Designing a minibinder against a bacterial pyrophosphokinase

The target is bacterial 2-amino-4-hydroxy-6-hydroxymethyldihydropteridine pyrophosphokinase.

Target sequence: MPEQYTAYLSIGSNRGSKADNLDQALAELEKQDHTRIITVSPYYRTEPRDYADQDWFVNAVVKIRTILAPDDLLGYLKSIEKRIDTEGKPFRYGPRVIDLDIVLYDTLVLRSEELDIPHPKMHERGFVLQPLCDIDPHILHPVLNKTCNTLLDEIKINENQGIIPFNNSDLKN

Starting binder: MEEKEAIRLYVEGKQASRNPREHMRKLRERLPDEEEFREFGRLIEEQLDMFLAGGKKSREKFREFMRLLREEL

Folding the sequences together gives this model.
């Protein structure tokens, strides 16, 4: 019997039909038998705080169960990103329309050229911590030994991320 | 054989094996029928994007597995 692992992914888009891109990423994640979605956080609208001319993001966190080792999971996520980019563009080149990142993979601490787990900036990113806390508020960061709730409180004290729940008025794009 | 079954067979075999040669040997035991084995080979070859986009260890194992697979076909 293959071992199964729990991972948390950050998904985000600031191009095209942002929420639809996230919906498509979720659909792609479940197309294969090796990975299934356990929980999807609410979607959030994230305002750029230092770049007034940047478009806003739609962000979420996804809890998955998978038999893929971290290196294979990375490849799977990149293949999904490529598929969505190709289908959502009139041209082959241009900015990426969807980002899928590994945030946590069980309690693993991994540092390599291609992959860092925990994600090296997750503790600084409200658009990661808020939806992660919606799923598992007491999950521990395996390096910092702080819960998601504690990390989220710390960044709310130190800076404003402009993160609000995504709603129907945002569906215009 | 469907794409998702082929991918699962590859992933499960890789996890259960110490190296690509052992992986290939176990795969041949699981797929003794030549037509089914050829279909598996075709389907896995379509997955270059997934297995070559991953980390270094994943890429190296996939490349060696594909070399062995092509020798079997």

Every structure and binding outcome here is a computed prediction, and none has been measured.

1. What does K4H/I7K/K56E do to the starting binder? Its K4 packs against target Q32 and D33, forming a salt bridge with D33, while I7 and K56 only graze the target. Prediction: binding weakens sharply, and no reliable pose emerges. Losing the salt bridge may contribute, as may placing a glutamate near the target's acidic D71 and E114.

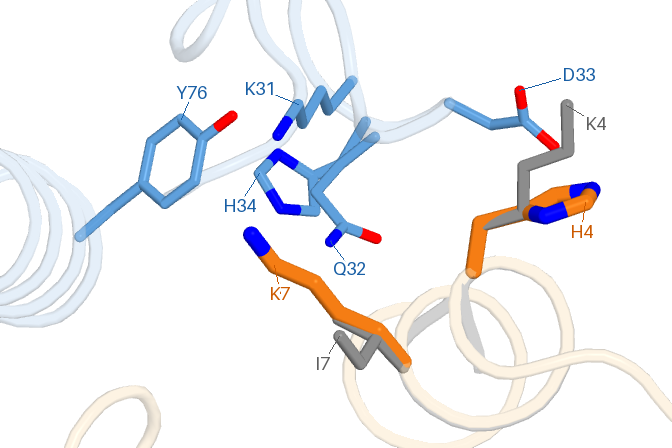
K4H/I7K is overlaid on the earlier pose near target Q32, D33 and H34, with old side chains gray, new ones orange and target residues blue. Each close-up shows one of several predicted models, with close polar atoms joined by dashes; the text goes by what most predictions agree on, which may be fewer bonds.

2. How does E3R/M50A/F51Q fare? Binder M50, in helix 3, rests against target L68 and Y76, whereas E3 and F51 make only glancing contact. Prediction: the combination is strongly deleterious, with no dependable placement. Stripping away two large hydrophobic side chains could cost packing both at the interface and within the binder.

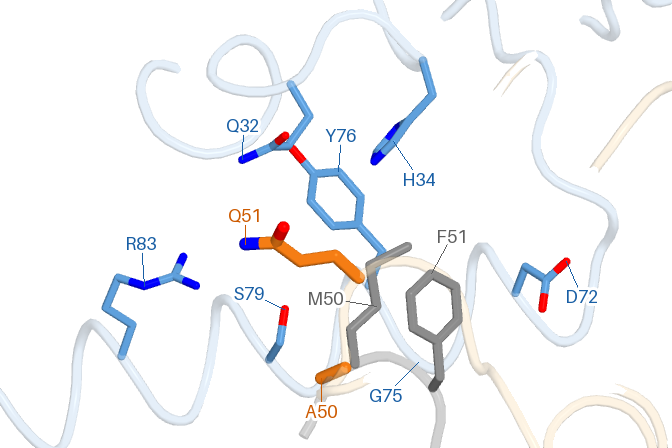
M50A/F51Q is shown with target D72, Y76 and S79.

3. What about K4R/H23F? Binder K4 pairs with target D33 and touches Q32, while H23, in helix 2, has no lasting contact. Prediction: affinity is higher, and this becomes the current lead. R4 keeps the packing without the salt bridge, and F23 stays off the interface. Binder E3 gains a hydrogen bond to target Q32, binder Q15 gains one to the A69 backbone, and binder E12 now touches I67. Helix 1 may be seated better, though neither edit can be credited alone.

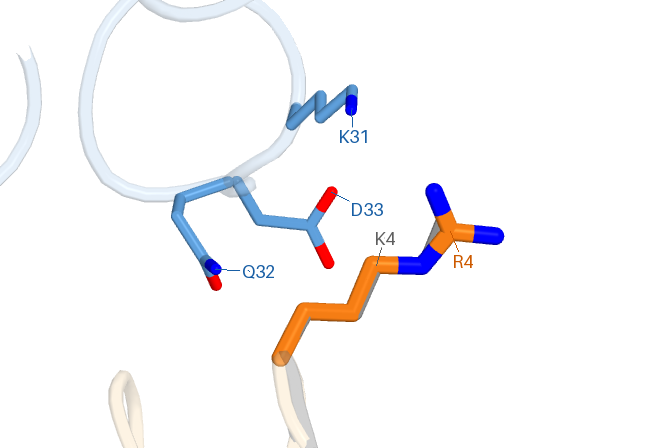
K4R is shown with target K31, Q32 and D33.

4. Where does Q15R/M50Y take the current lead? Binder Q15 hydrogen-bonds to the backbone of target I67 and A69, and M50 lies against L68 and Y76. Prediction: it binds far worse, with no convincing pose. A rigid tyrosine may fit poorly where flexible methionine sat, and arginine may disturb the backbone bonds.

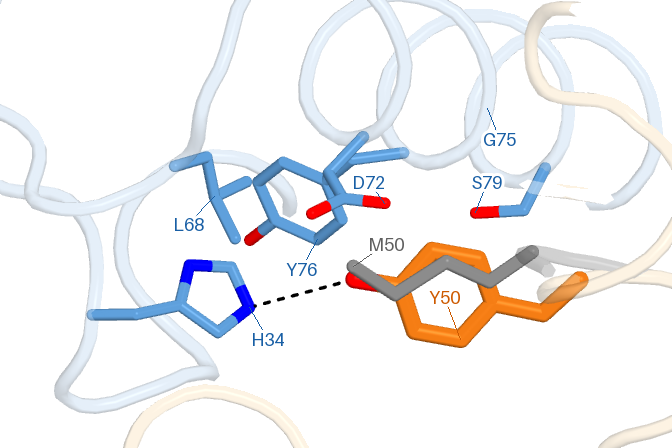
M50Y is shown with target L68, Y76 and S79.

5. And if the pairing is M50Y/G55M? Besides M50's packing, this involves binder G55, a loop residue whose backbone hydrogen-bonds to that of target D71. Prediction: affinity is much lower, and the pose is again uncertain. Tyrosine is common to both setbacks, but glycine also allows turns that methionine disfavors, so either edit could be responsible.

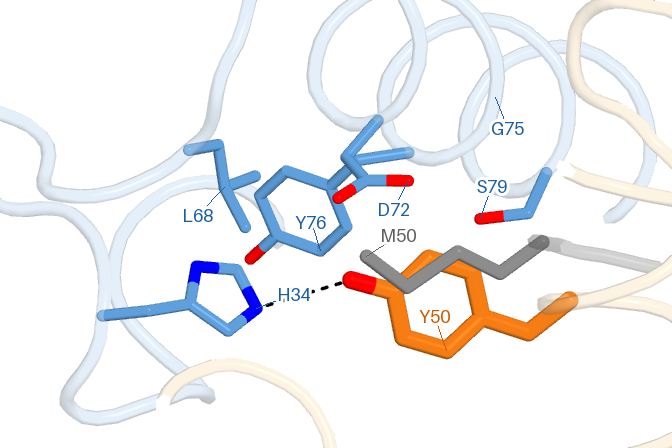
M50Y is shown with target D72, G75 and Y76.

6. What happens with Q15R/M50Q, which replaces Q15's backbone-binding amide and the methionine against target L68 and Y76? Prediction: the pair greatly weakens binding. R15 nevertheless forms a salt bridge with target E3 and hydrogen bonds to Y5 and the E3 and I67 backbones. Q50 touches Y76 and S79 but not L68. Binder E3 loses its bond to target Q32, and binder D49 and F51 lose packing. A polar amide may be a poor substitute for methionine, whatever arginine adds.

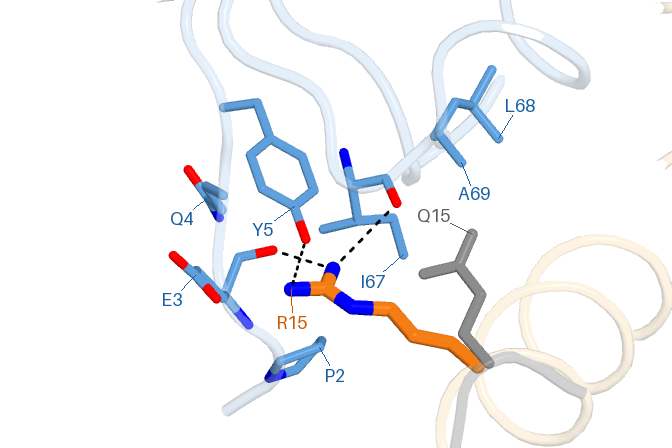
Q15R is shown with target P2, E3, Y5 and I67.

7. How does the current lead respond to E12T/Q15F/K57A? Binder E12 touches target P2 and I67, Q15 bonds to the I67 and A69 backbones, and the backbone of K57 bonds to D71. Prediction: the edits are highly deleterious, leaving no trustworthy pose. One plausible cause is that phenylalanine's ring cannot make glutamine's hydrogen bonds.

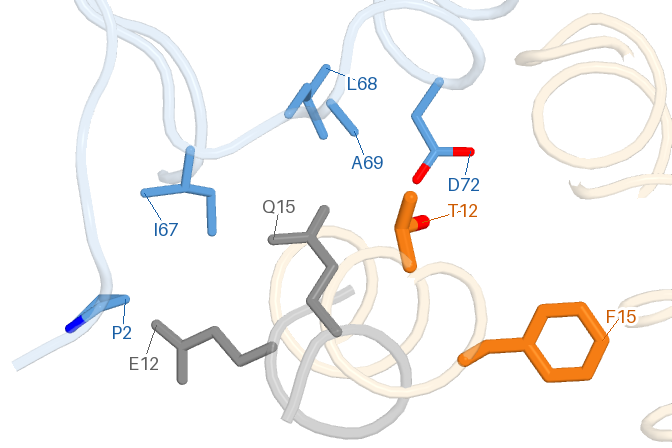
Q15F/E12T is overlaid on the earlier pose near target P2, I67 and A69.

8. What follows from R4M/G54N? Binder R4 lies against target Q32 and D33, and G54, in the loop, brushes D71, L74 and G75. Prediction: binding is far weaker, and no clear pose is found. Methionine may suit the polar patch poorly, or the loop may lack room for asparagine.

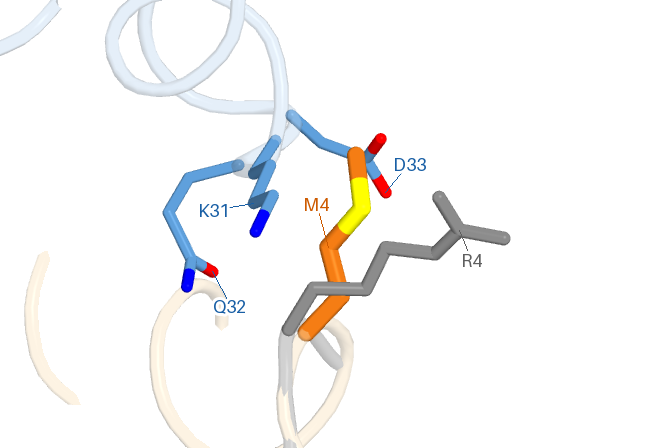
R4M is overlaid on the earlier pose near target Q32 and D33.

9. What is the effect of I7A/F51M? Binder I7 skims target Q32 and H34, and F51 packs against D72. Prediction: the variant binds much worse and cannot be placed reliably. These modest contacts hardly explain so large a change, though both residues might also support the binder's fold.

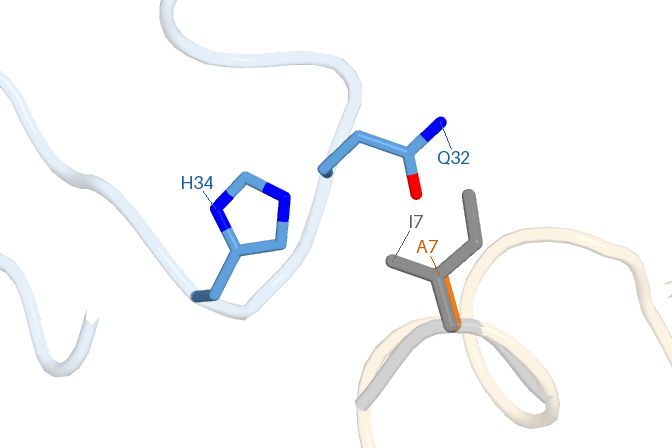
I7A is shown with target Q32 and H34.

10. How about K14R/A53P? Binder K14 forms a salt bridge with target D72, and A53, late in helix 3, touches K78. Prediction: affinity falls steeply. Both contacts survive, and binder R8 gains a salt bridge to target D33, although binder E3 loses its bond to Q32 and R4 its packing on D33. Proline lacks the backbone NH that a helix uses, so it may introduce strain that the contacts do not reveal.

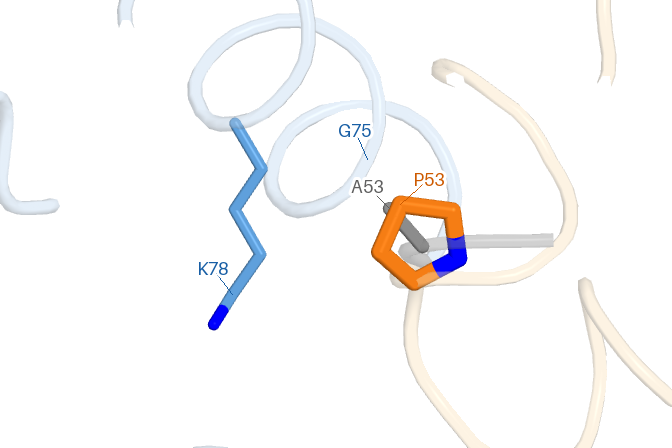
A53P is shown with target G75 and K78.

11. What comes of I7M/V11F/E71R? In helix 1, binder I7 lightly touches target Q32 and H34, and V11 sits on I67 and L68; binder E71 makes no regular contact. Prediction: the set is beneficial and becomes the current lead. M7 packs against Q32, F11 extends its reach to H34 and D72, and R71 remains uninvolved. Binder R8 now touches target D33, while D49 loses its packing on K82. Binder Q15 trades its I67 and A69 bonds for one to the target E3 backbone. The ring probably covers the hydrophobic patch more fully, though its contribution is not isolated.

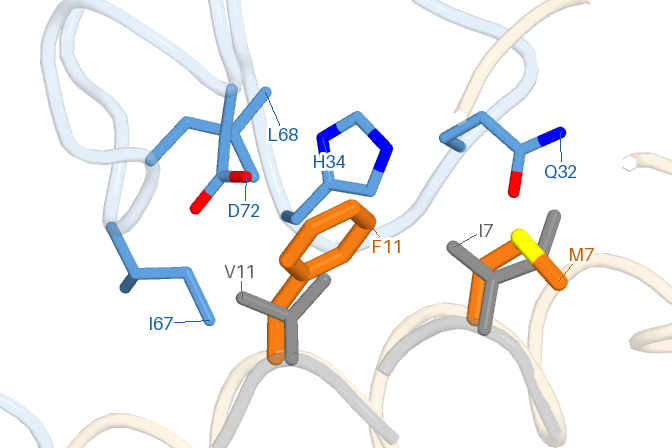
V11F/I7M is shown with target Q32, H34, I67, L68 and D72.

12. What does E3R/M50F do? Binder E3 hydrogen-bonds to target Q32, and M50 now rests on Y76 and S79. Prediction: it weakens binding severely, and the pose becomes unreliable. Phenylalanine is still hydrophobic, so shape may matter at position 50, but the charge reversal at position 3 could equally be the cause.

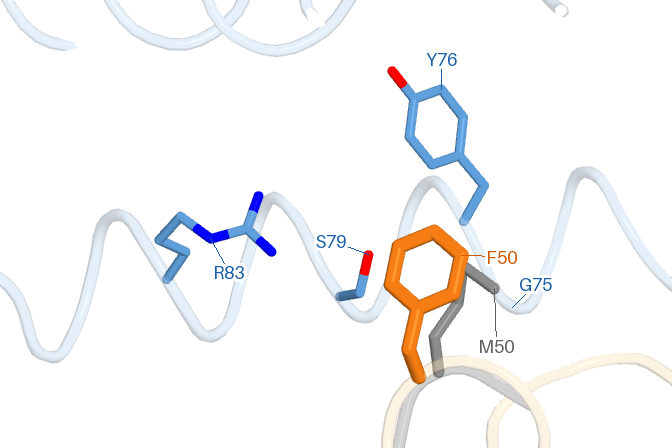
M50F is overlaid on the earlier pose near target Y76 and S79.

13. How does E3N/Q15M/G55T compare? Binder E3 bonds to target Q32, Q15 to the target E3 backbone, and G55 to the D71 backbone. Prediction: affinity is far lower, without a settled pose. All three bonds may be at risk, since asparagine is shorter, methionine has no side-chain amide, and branched threonine restricts the loop.

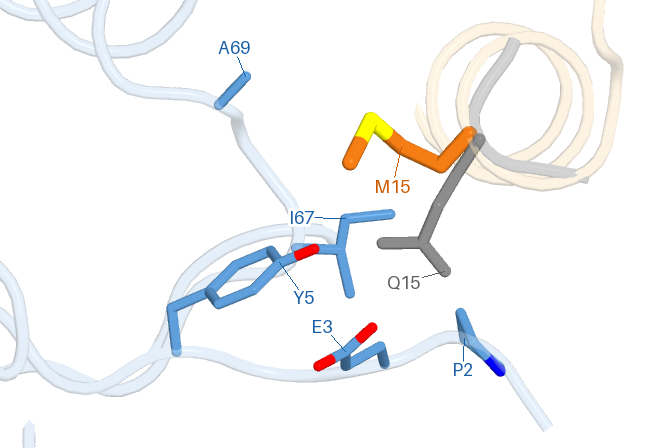
Q15M is overlaid on the earlier pose near target P2, E3 and I67.

14. What about Q47N/K61F? Binder Q47, in helix 3, only grazes target R83, and K61, in helix 4, has no persistent contact. Prediction: this binds better and becomes the current lead. Neither new residue holds a steady contact, but binder Q15 regains its bond to the target I67 backbone. The benefit may be indirect, and the contacts do not show how it arises.

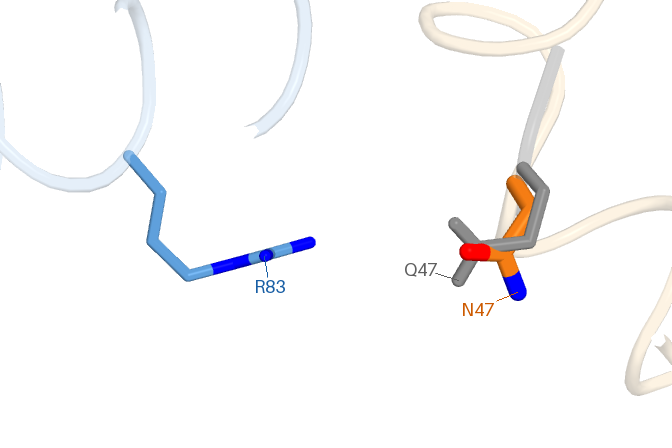
Q47N is shown with target R83.

15. What happens with F11L/K14S? Binder F11 spans target H34, I67, L68 and D72, and K14 pairs with D72. Prediction: the change is strongly deleterious, and no credible pose remains. Leucine offers less surface and serine cannot form the salt bridge, so neighboring anchors probably weaken together.

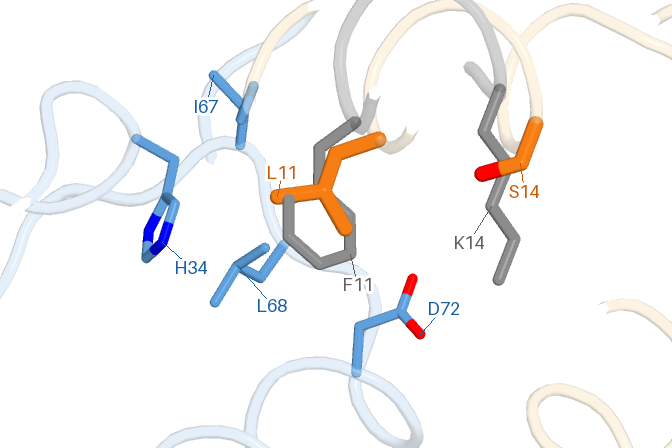
F11L/K14S is shown with target H34, I67, L68 and D72.

16. Where does R8L/G55H/S58R lead? Binder R8 touches target D33, G55 bonds to the D71 backbone, and S58 nestles against D71 and D72, hydrogen-bonding to D72. Prediction: binding is much weaker, and the pose shifts. L8 touches target D33 and H34, H55 touches D71 and E114 without the backbone bond, and R58 forms a salt bridge with D72. Helix 3 loses contacts with target K78, S79 and K82, suggesting that the bulkier residues push the binder out of place.

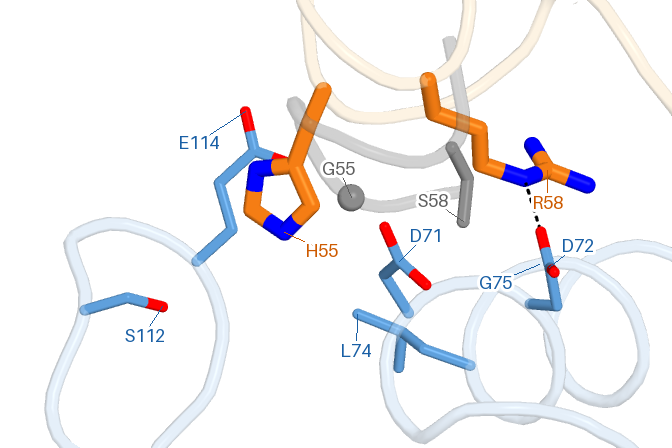
G55H/S58R is shown with target D71, D72 and E114.

The best design comes from step 14 and carries K4R/I7M/V11F/H23F/Q47N/K61F/E71R. It is predicted to bind far better than the start, with a confidently modelled interface.

Final binder: MEEREAMRLYFEGKQASRNPREFMRKLRERLPDEEEFREFGRLIEENLDMFLAGGKKSREFFREFMRLLRREL

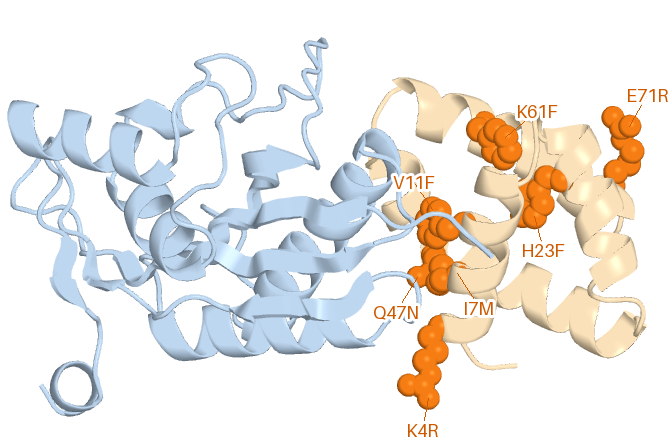
The final complex shows the target in pale blue and the binder in pale orange, with side chains that differ from the start as orange spheres.

What does this target want? Because edits always came in groups, preferences at single positions are inferences. On binder helix 1, the predictions favor an aromatic F11 over target H34, I67 and L68, a positive K14 beside D72, and Q15's amide against the E3 and I67 backbones. Binder E3, R4, M7 and R8 supply long, mostly polar side chains to the target's Q32 and D33 loop.

On helix 3, they favor flexible, hydrophobic M50 against target Y76 and S79, acidic D49 opposite K82, and small A53 by K78. Binder G54, G55 and S58 appear best kept small, allowing a close approach to target D71 and D72, while positive R59 pairs with E114.

The predictions argue against bulk in that loop region, proline at binder position 53, and replacing Q15 or M50. A new salt bridge is no guarantee either, since several designs that gain one are predicted to bind far worse.